The target is an anti-sigma factor antagonist from the Bacteroidota/Chlorobiota group.

Target sequence: MHNPSVMSFSVEPLNAETVVIRVGKALDFRNAAEFKAICQEQVQNGVRNFILDFSETGILDSTGLGAIFSLYRQVSPRNGQVVFASVSRPVQVVVQLTRTYKVFRQFPTVEAAQEALQQT

Starting minibinder sequence: SNEEDEEEEEEIKELLKEMDEKIKELEKYMKELRELVSPETTIWIQSAQLFIDLYEELVDDGGLDKEILKVLLETIKDQVSEMKKAIEKAKQ

Predicted starting complex, target first:
Amino acid sequence: MHNPSVMSFSVEPLNAETVVIRVGKALDFRNAAEFKAICQEQVQNGVRNFILDFSETGILDSTGLGAIFSLYRQVSPRNGQVVFASVSRPVQVVVQLTRTYKVFRQFPTVEAAQEALQQT
Amino acid sequence: SNEEDEEEEEEIKELLKEMDEKIKELEKYMKELRELVSPETTIWIQSAQLFIDLYEELVDDGGLDKEILKVLLETIKDQVSEMKKAIEKAKQ
């Protein structure tokens, strides 16, 4: 069992099909595999909509982005969505540089994302 | 089904070929920007390298579906266009 301060991911269920993943301080090569495993468990439990909360996140690299794309690929066939909420400035730079905003909608808050996803 | 699968596989092969061609073009412009050596050109080089690293990660993950490939292709086309403009601006 990992130390919570080192792991930094948390899962907050909103309903049977939607969860919030609080990303924490980083999503990068050091922890992308853990992120994938957590999300895969949620998908296996029937979750298809993921709100990624980046409010505390200071680091996102290509490996972390790759993990997010892997999640997108898993849920897209089920009409599921992966969206970003509360995107921090460091993460926004990465999203802008890679143009990944074309794939992942962004919302200013988790609440805004939740409201948008309820309108399936 | 078999015809649908074969058509999708061929389309994916064509998209991957176009991506490889755009990657080469992006690398060419990265080299040109490095030769110009300015603070403004560094951000475009970093952007291009980050995109290449992401693409390689997605390829290594066991495949890209058609929808993701189309988005990445649009993205790299935008990056090539912006780098070309940055090169032109830096030479002024």

Every structure and binding effect described here comes from computation, not measurement.

## Mutant 1

Q: In the starting design, the first incumbent, Glu74 on helix 3 only grazes the target's Lys102. What does E74S do?

A: Predicted affinity is essentially unchanged, and the mutation is not kept. Serine grazes Lys102 too, so the glutamate's charge probably contributes little in this design.

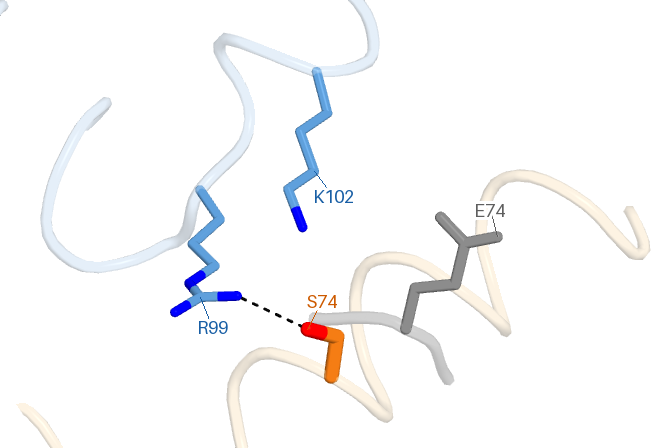
E74S beside target Arg99 and Lys102, with the old side chain gray, the new one orange and target residues blue. Throughout, dashed lines are the polar contacts of just the one model drawn; the description keeps to bonds found in a majority of the models.

## Mutant 2

Q: On binder helix 2, Leu50 rests against target Ser62, Val94 and Thr98, and Leu58 against target Gly66 and Phe69. How does L50R+L58K fare?

A: Predicted binding is far weaker, and the mutant cannot be placed reliably on the target. Burying positive charges against these largely nonpolar patches is probably costly, though either mutation could be responsible.

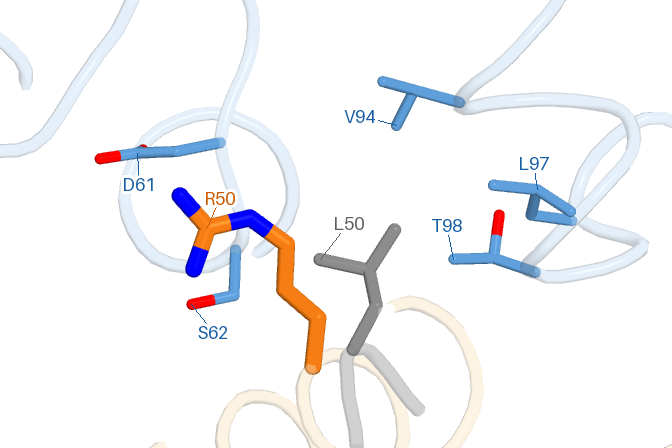
L50R laid onto the earlier design's pose, near target Ser62, Val94 and Thr98.

## Mutant 3

Q: The binder's Leu54, on helix 2, meets target Leu65 and Phe69, while its loop residue Gly63 brushes target Arg73. What follows from L54F+G63E?

A: Predicted affinity is lower, so the incumbent stays. No dependable binding geometry emerges. The ring may fit less well than leucine, or the loop may need glycine's flexibility.

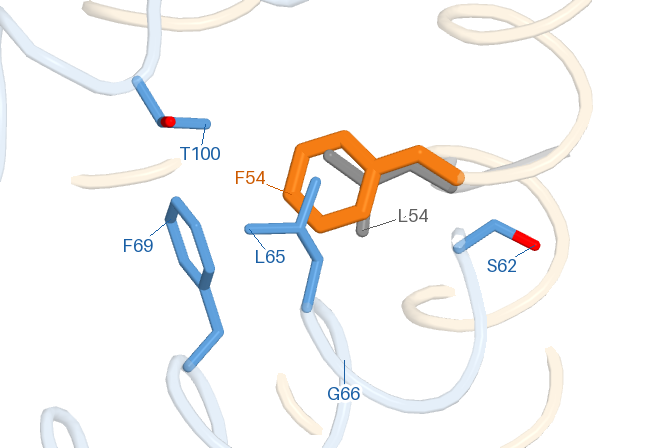
L54F with target Leu65, Gly66 and Phe69.

## Mutant 4

Q: Asp53 on binder helix 2 makes marginal contact with target Ser62. What happens when D53N removes its charge?

A: Predicted binding stays about level, and Asp53 is retained. Asparagine is just as peripheral. Elsewhere, binder Ser47 loses its hydrogen bond to the backbone of target Leu97, and binder Asp78 its salt bridge to target Lys102, suggesting that neither link is essential.

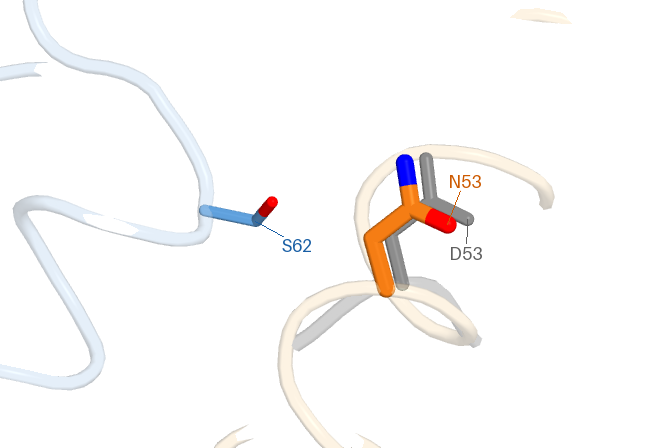
D53N next to target Ser62.

## Mutant 5

Q: L50Y puts a hydroxyl-bearing ring on helix 2, where leucine contacts target Ser62, Val94 and Thr98. What is the effect?

A: Predicted affinity is higher, and this mutant becomes the incumbent. Tyr50 keeps those contacts, also lies against target Asp61, and hydrogen-bonds to the target backbone at Leu60, Asp61 and Ser62. Tyrosine probably suits this site because it covers nonpolar surface while reaching exposed backbone groups.

Binder Thr75 also gains packing and a hydrogen bond to the backbone at target Thr98. The binder gives up the hydrogen bonds from Ser47 and Gln79 to target Leu97, and the bridge from Asp78 to target Lys102.

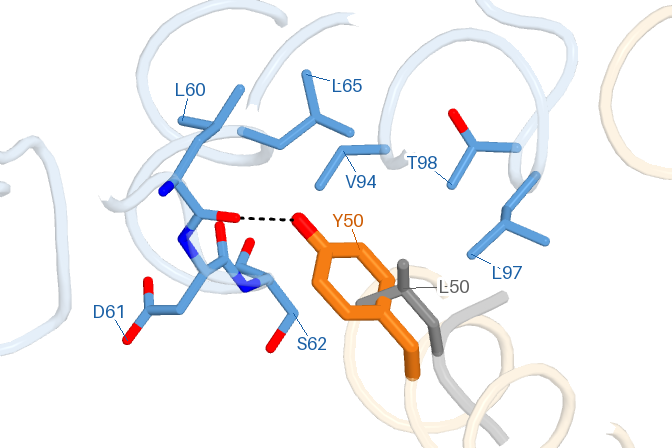
L50Y among target Leu60, Asp61, Ser62, Val94 and Thr98.

## Mutant 6

Q: Met19 on binder helix 1 has no persistent contact with the target, and Glu57 on helix 2 leans on target Thr63. What does M19I+E57I do?

A: The pair gives stronger predicted binding, and both mutations join L50Y in the incumbent. Ile57 covers target Ser62 as well as Thr63, while Ile19 stays out of the interface. Binder Ile68 gains contact with target Val103, although Tyr50 loses its hydrogen bond to target Ser62 and Leu54 its contact with target Thr98. Better nonpolar packing at position 57 is a plausible cause, but Ile19 could help through the binder's fold.

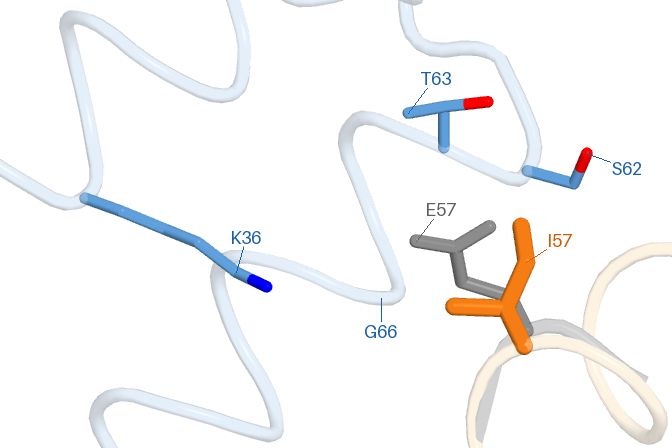
E57I with target Lys36, Ser62, Thr63 and Gly66.

## Mutant 7

Q: Binder Tyr50 hydrogen-bonds to the backbone of target Leu60 and Asp61. The binder's own Asp61, also on helix 2, forms a salt bridge with target Lys36. How does Y50F+D61N compare?

A: Predicted affinity is much lower. Phe50 retains tyrosine's packing partners but lacks the hydroxyl for its hydrogen bonds, and Asn61 hardly reaches Lys36. Binder Phe51 gains contact with target Leu97 and Thr98, while Ile68 leaves target Val103. The lost polar links probably explain the drop, in unknown shares.

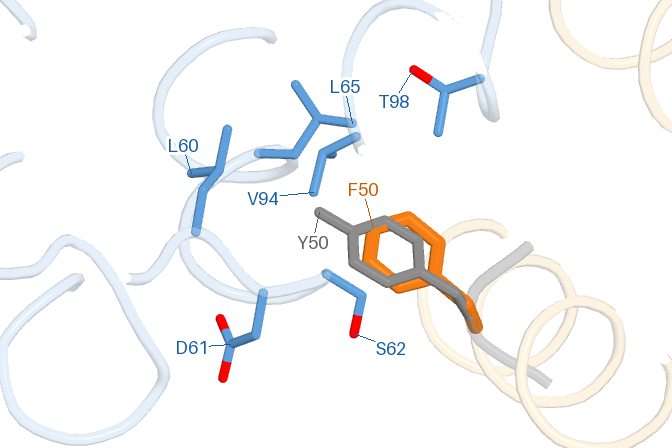
Y50F near target Leu60, Asp61, Ser62 and Leu65.

## Mutant 8

Q: Binder Asp53 skims target Ser62, and Val71 on helix 3 nestles among target Arg99, Lys102 and Val103. What comes of D53R+V71A?

A: Binding is predicted to be far weaker, with no trustworthy model of the complex. Alanine may leave a gap where valine sits, and arginine may add unfavorable bulk or charge. Their effects cannot be separated here.

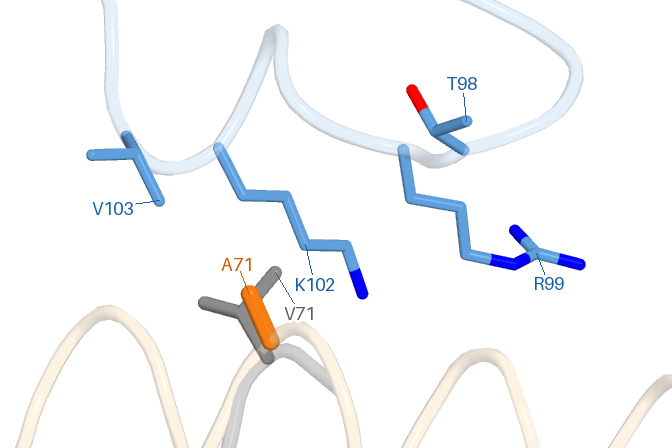
V71A with target Thr98, Arg99, Lys102 and Val103.

## Mutant 9

Q: Binder Leu54 still sits against target Leu65 and Phe69. What does L54F do alone?

A: Predicted binding is weaker, so leucine stays. Phe54 keeps both partners and adds target Gly66, while binder Tyr50 regains its hydrogen bond to target Ser62. These contacts do not explain the decline; the larger, rigid ring may fit only with some strain.

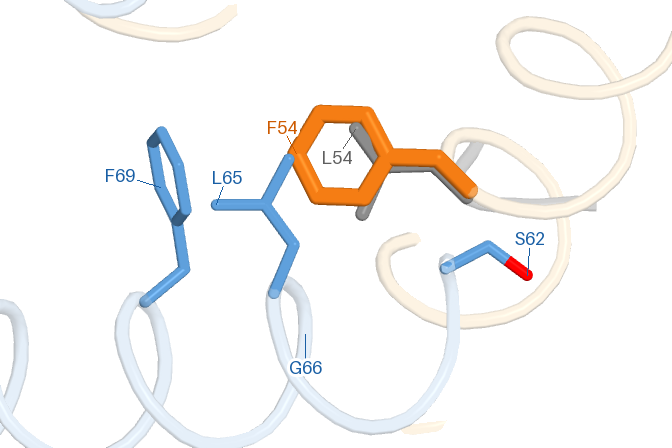
L54F beside target Ser62, Leu65, Gly66 and Phe69.

## Mutant 10

Q: In the incumbent, Ser47 on helix 2 lightly touches target Leu97, and Glu74 now forms a salt bridge with target Lys102. What is the result of S47D+E74F?

A: Much lower predicted affinity results, and the binder's placement is uncertain. Phenylalanine cannot form the salt bridge, and aspartate would bring a charge near nonpolar Leu97. Either may matter, though E74S is tolerated in the starting design, which lacks this bridge.

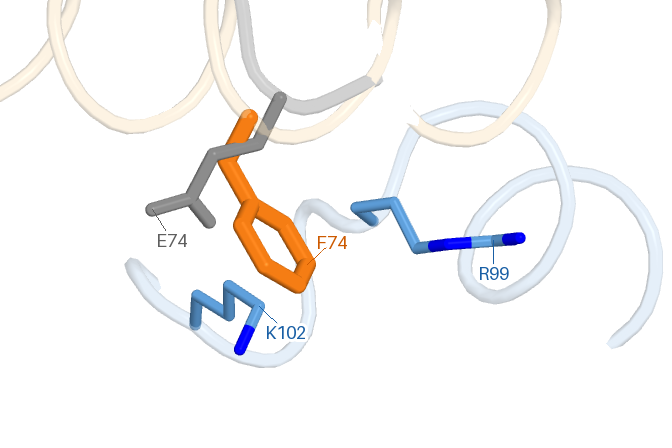
E74F near target Arg99 and Lys102.

## Mutant 11

Q: The backbone of binder loop residue Gly62 hydrogen-bonds to target Arg73, while Glu74 pairs with target Lys102. How does G62D+E74Q fare?

A: Predicted binding is much weaker. Despite its negative charge, Asp62 only grazes Arg73, and Gln74 scarcely meets Lys102. Binder Ile68 and Val71 also lose contact with target Val103 and Arg99, respectively. Glycine may permit a loop shape that aspartate disfavors, and the missing salt bridge may add to the cost.

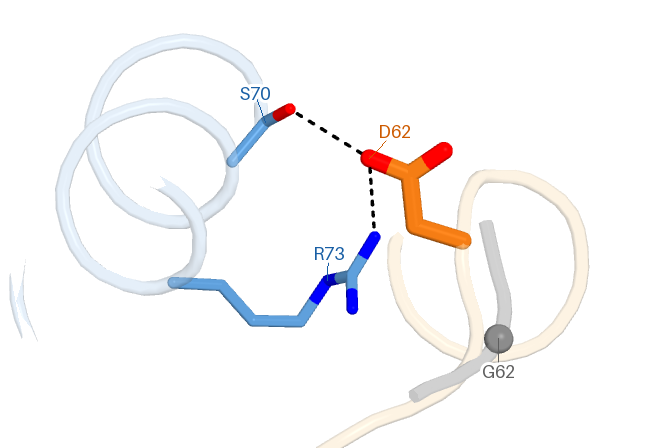
G62D with target Ser70 and Arg73.

## Mutant 12

Q: Ile68 on binder helix 3 lies against target Phe69, Tyr72 and Val103. What does I68S do?

A: This single mutation leaves predicted affinity far lower, and no reliable arrangement of the two proteins is found. Small, polar serine presumably cannot cover the hydrophobic patch, which points to Ile68 as an anchor.

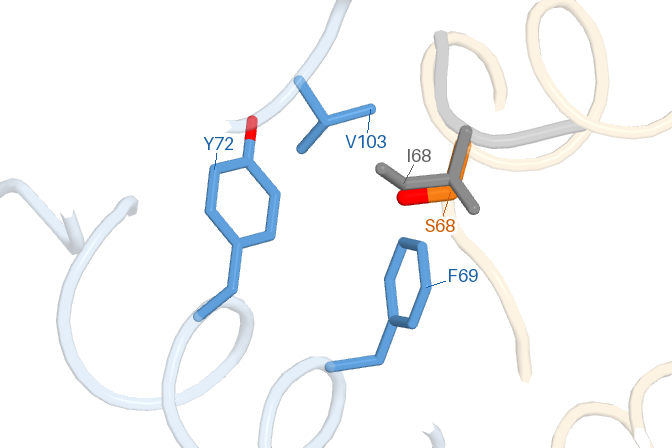
I68S laid onto the earlier design's pose, with target Phe69, Tyr72 and Val103.

## Mutant 13

Q: Binder Leu58 touches target Phe69, which Ile68 also contacts along with target Tyr72 and Val103. What happens with L58I+I68F?

A: Predicted binding is far weaker, and the modelled complex is too uncertain to assign contacts. Both replacements are hydrophobic, so shape is the likely issue. A ring at 68 could crowd the target's aromatic residues, or branching near the backbone at 58 could disturb packing.

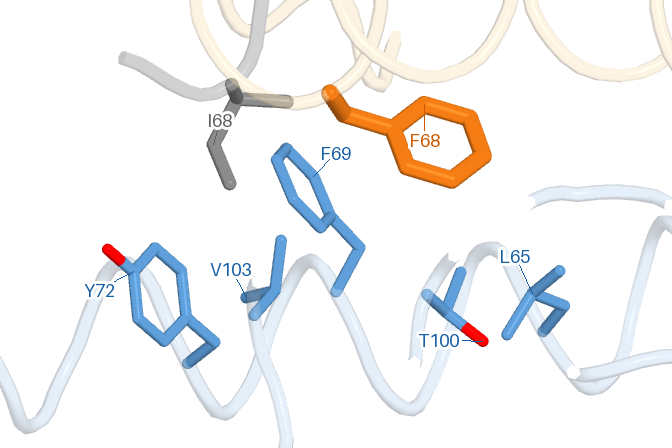
I68F among target Leu65, Phe69, Tyr72 and Val103.

## Mutant 14

Q: L54N swaps the leucine facing target Leu65 and Phe69 for an amide of similar size. How does the design respond?

A: Affinity is predicted to be much lower, with no settled binding orientation. These nonpolar side chains probably leave the amide without hydrogen-bond partners. Together with L54F, this suggests that position 54 needs both hydrophobic character and a leucine-like shape.

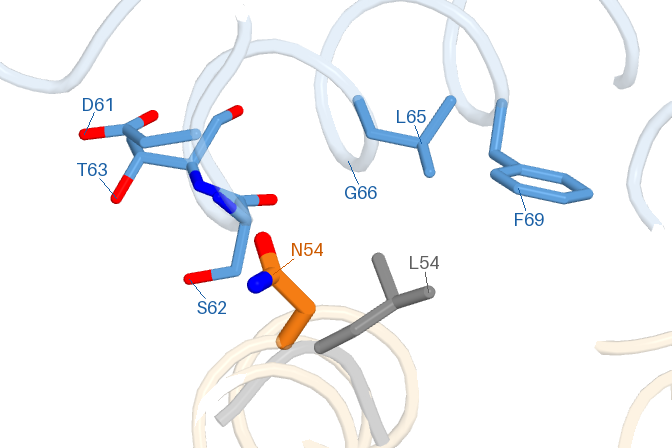
L54N laid onto the earlier design's pose, near target Ser62, Leu65 and Phe69.

## Mutant 15

Q: Binder Tyr50 bonds to the backbone of target Leu60 and Asp61 and also contacts target Ser62, Leu65, Val94 and Thr98. Binder Ile57 covers target Ser62 and Thr63. What does Y50A+I57F do?

A: The mutant has far weaker predicted binding and cannot be positioned with confidence. Losing tyrosine's ring and hydroxyl is a likely cause, although phenylalanine at 57 may also be too bulky.

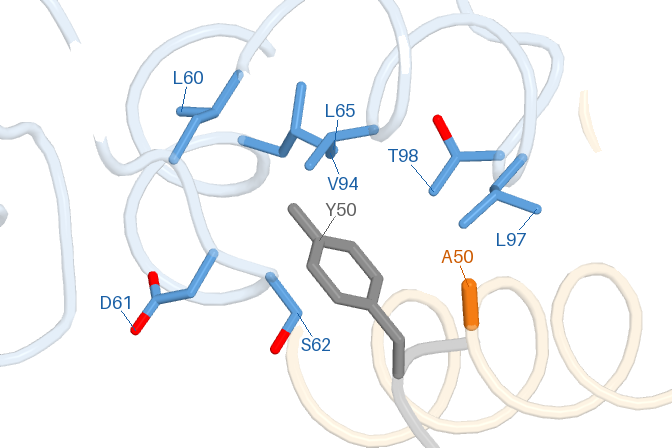
Y50A with target Leu60, Asp61, Ser62, Val94 and Thr98.

## Mutant 16

Q: Binder Asp61 and Glu74 form salt bridges with target Lys36 and Lys102, respectively. What is the effect of D61E+E74L?

A: Predicted affinity is far lower. Glu61 preserves the bridge to Lys36, whereas Leu74 makes only glancing contact with Lys102. Binder Phe51 picks up target Thr98, and Ile68 loses target Val103. The broken bridge at 74 is the more obvious suspect, but the longer side chain at 61 may carry its own cost.

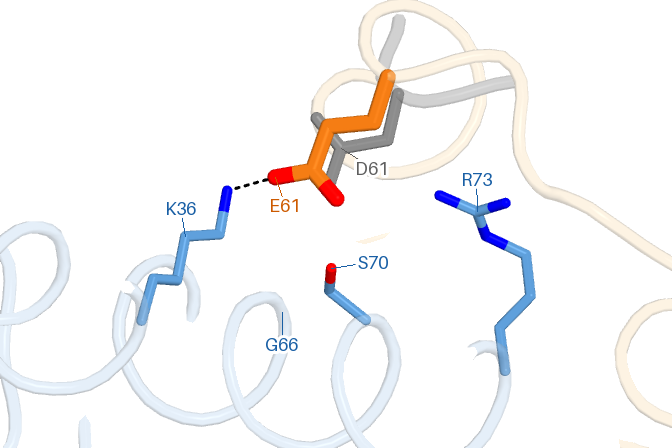
D61E beside target Lys36, Gly66, Ser70 and Arg73.

## Mutant 17

Q: On binder helix 3, Glu67 has no lasting target contact, while Thr75 touches target Thr98 and Arg99 and hydrogen-bonds to the Thr98 backbone. How does E67H+T75A fare?

A: Predicted binding is stronger, and both mutations enter the incumbent. His67 hydrogen-bonds to the backbone of target Lys102 and rests on target Val103. Ala75 gives up threonine's hydrogen bond but keeps its packing partners. Binder Phe51 gains contact with target Leu97 and Thr98, and binder Asp65 with target Arg73, while Asp78 loses its packing against target Arg99.

Histidine may help by extending the interface, and small, helix-friendly alanine by letting the helix settle. Neither is tested alone.

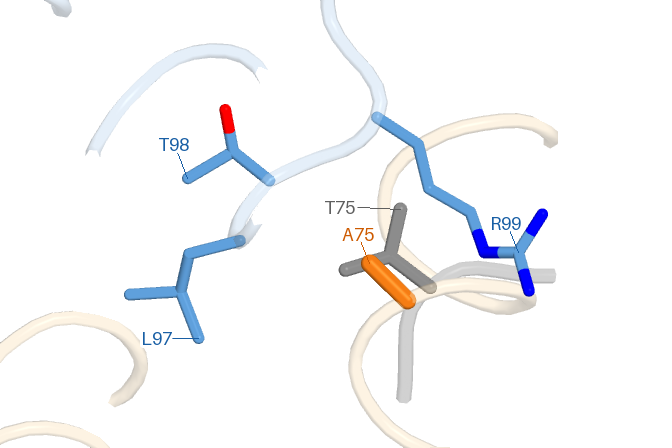
T75A with target Leu97, Thr98 and Arg99.

## Mutant 18

Q: Binder loop residue Asp65 lies against target Arg73, and Val71 sits among target Arg99, Lys102 and Val103. What follows from D65Q+V71R?

A: Predicted affinity is much lower, no convincing complex emerges, and the incumbent stands. Arginine at 71 would bring bulk and positive charge beside the target's basic residues, while Gln65 would forgo any charge attraction to Arg73. Either could account for the loss.

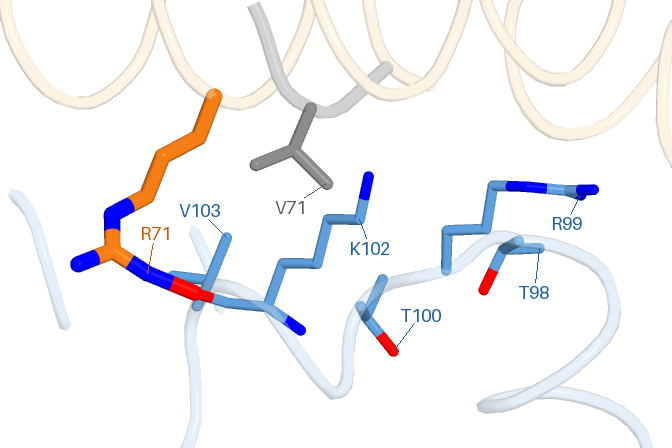
V71R near target Arg99, Lys102 and Val103.

## The resulting design

The best design overall is M19I+L50Y+E57I+E67H+T75A, whose predicted binding is far stronger than the starting design's and whose interface is modelled with confidence.

Final sequence: SNEEDEEEEEEIKELLKEIDEKIKELEKYMKELRELVSPETTIWIQSAQYFIDLYEILVDDGGLDKHILKVLLEAIKDQVSEMKKAIEKAKQ

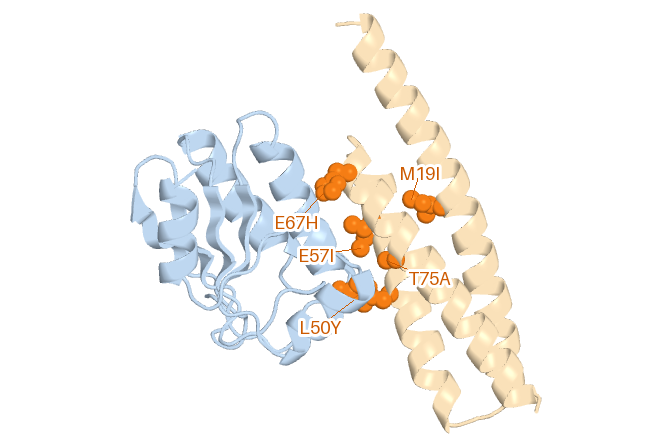
The whole final complex, with the target pale blue, the binder pale orange and side chains that differ from the start as orange spheres.

## What this target wants from a binder

The predictions favor a closely fitted hydrophobic center on helices 2 and 3. Binder Leu54, Leu58 and Ile68 surround target Phe69, Val71 meets target Val103, and Ile57 covers target Ser62 and Thr63. Single mutations give the clearest support for leucine at 54, a nonpolar side chain such as isoleucine at 68, and tyrosine at 50, which combines packing with hydrogen bonds to the target backbone.

Around that center, the predictions favor acidic residues at binder positions 61 and 74, facing target Lys36 and Lys102, along with histidine at 67, alanine at 75 and glycines in the loop near target Arg73. These preferences, like those at 57, 58 and 71, rest on paired mutations and are less certain.

They argue against putting charged or small polar side chains in the hydrophobic center, and against assuming that a larger hydrophobic residue fits better: phenylalanine at 54 adds contact yet lowers predicted affinity.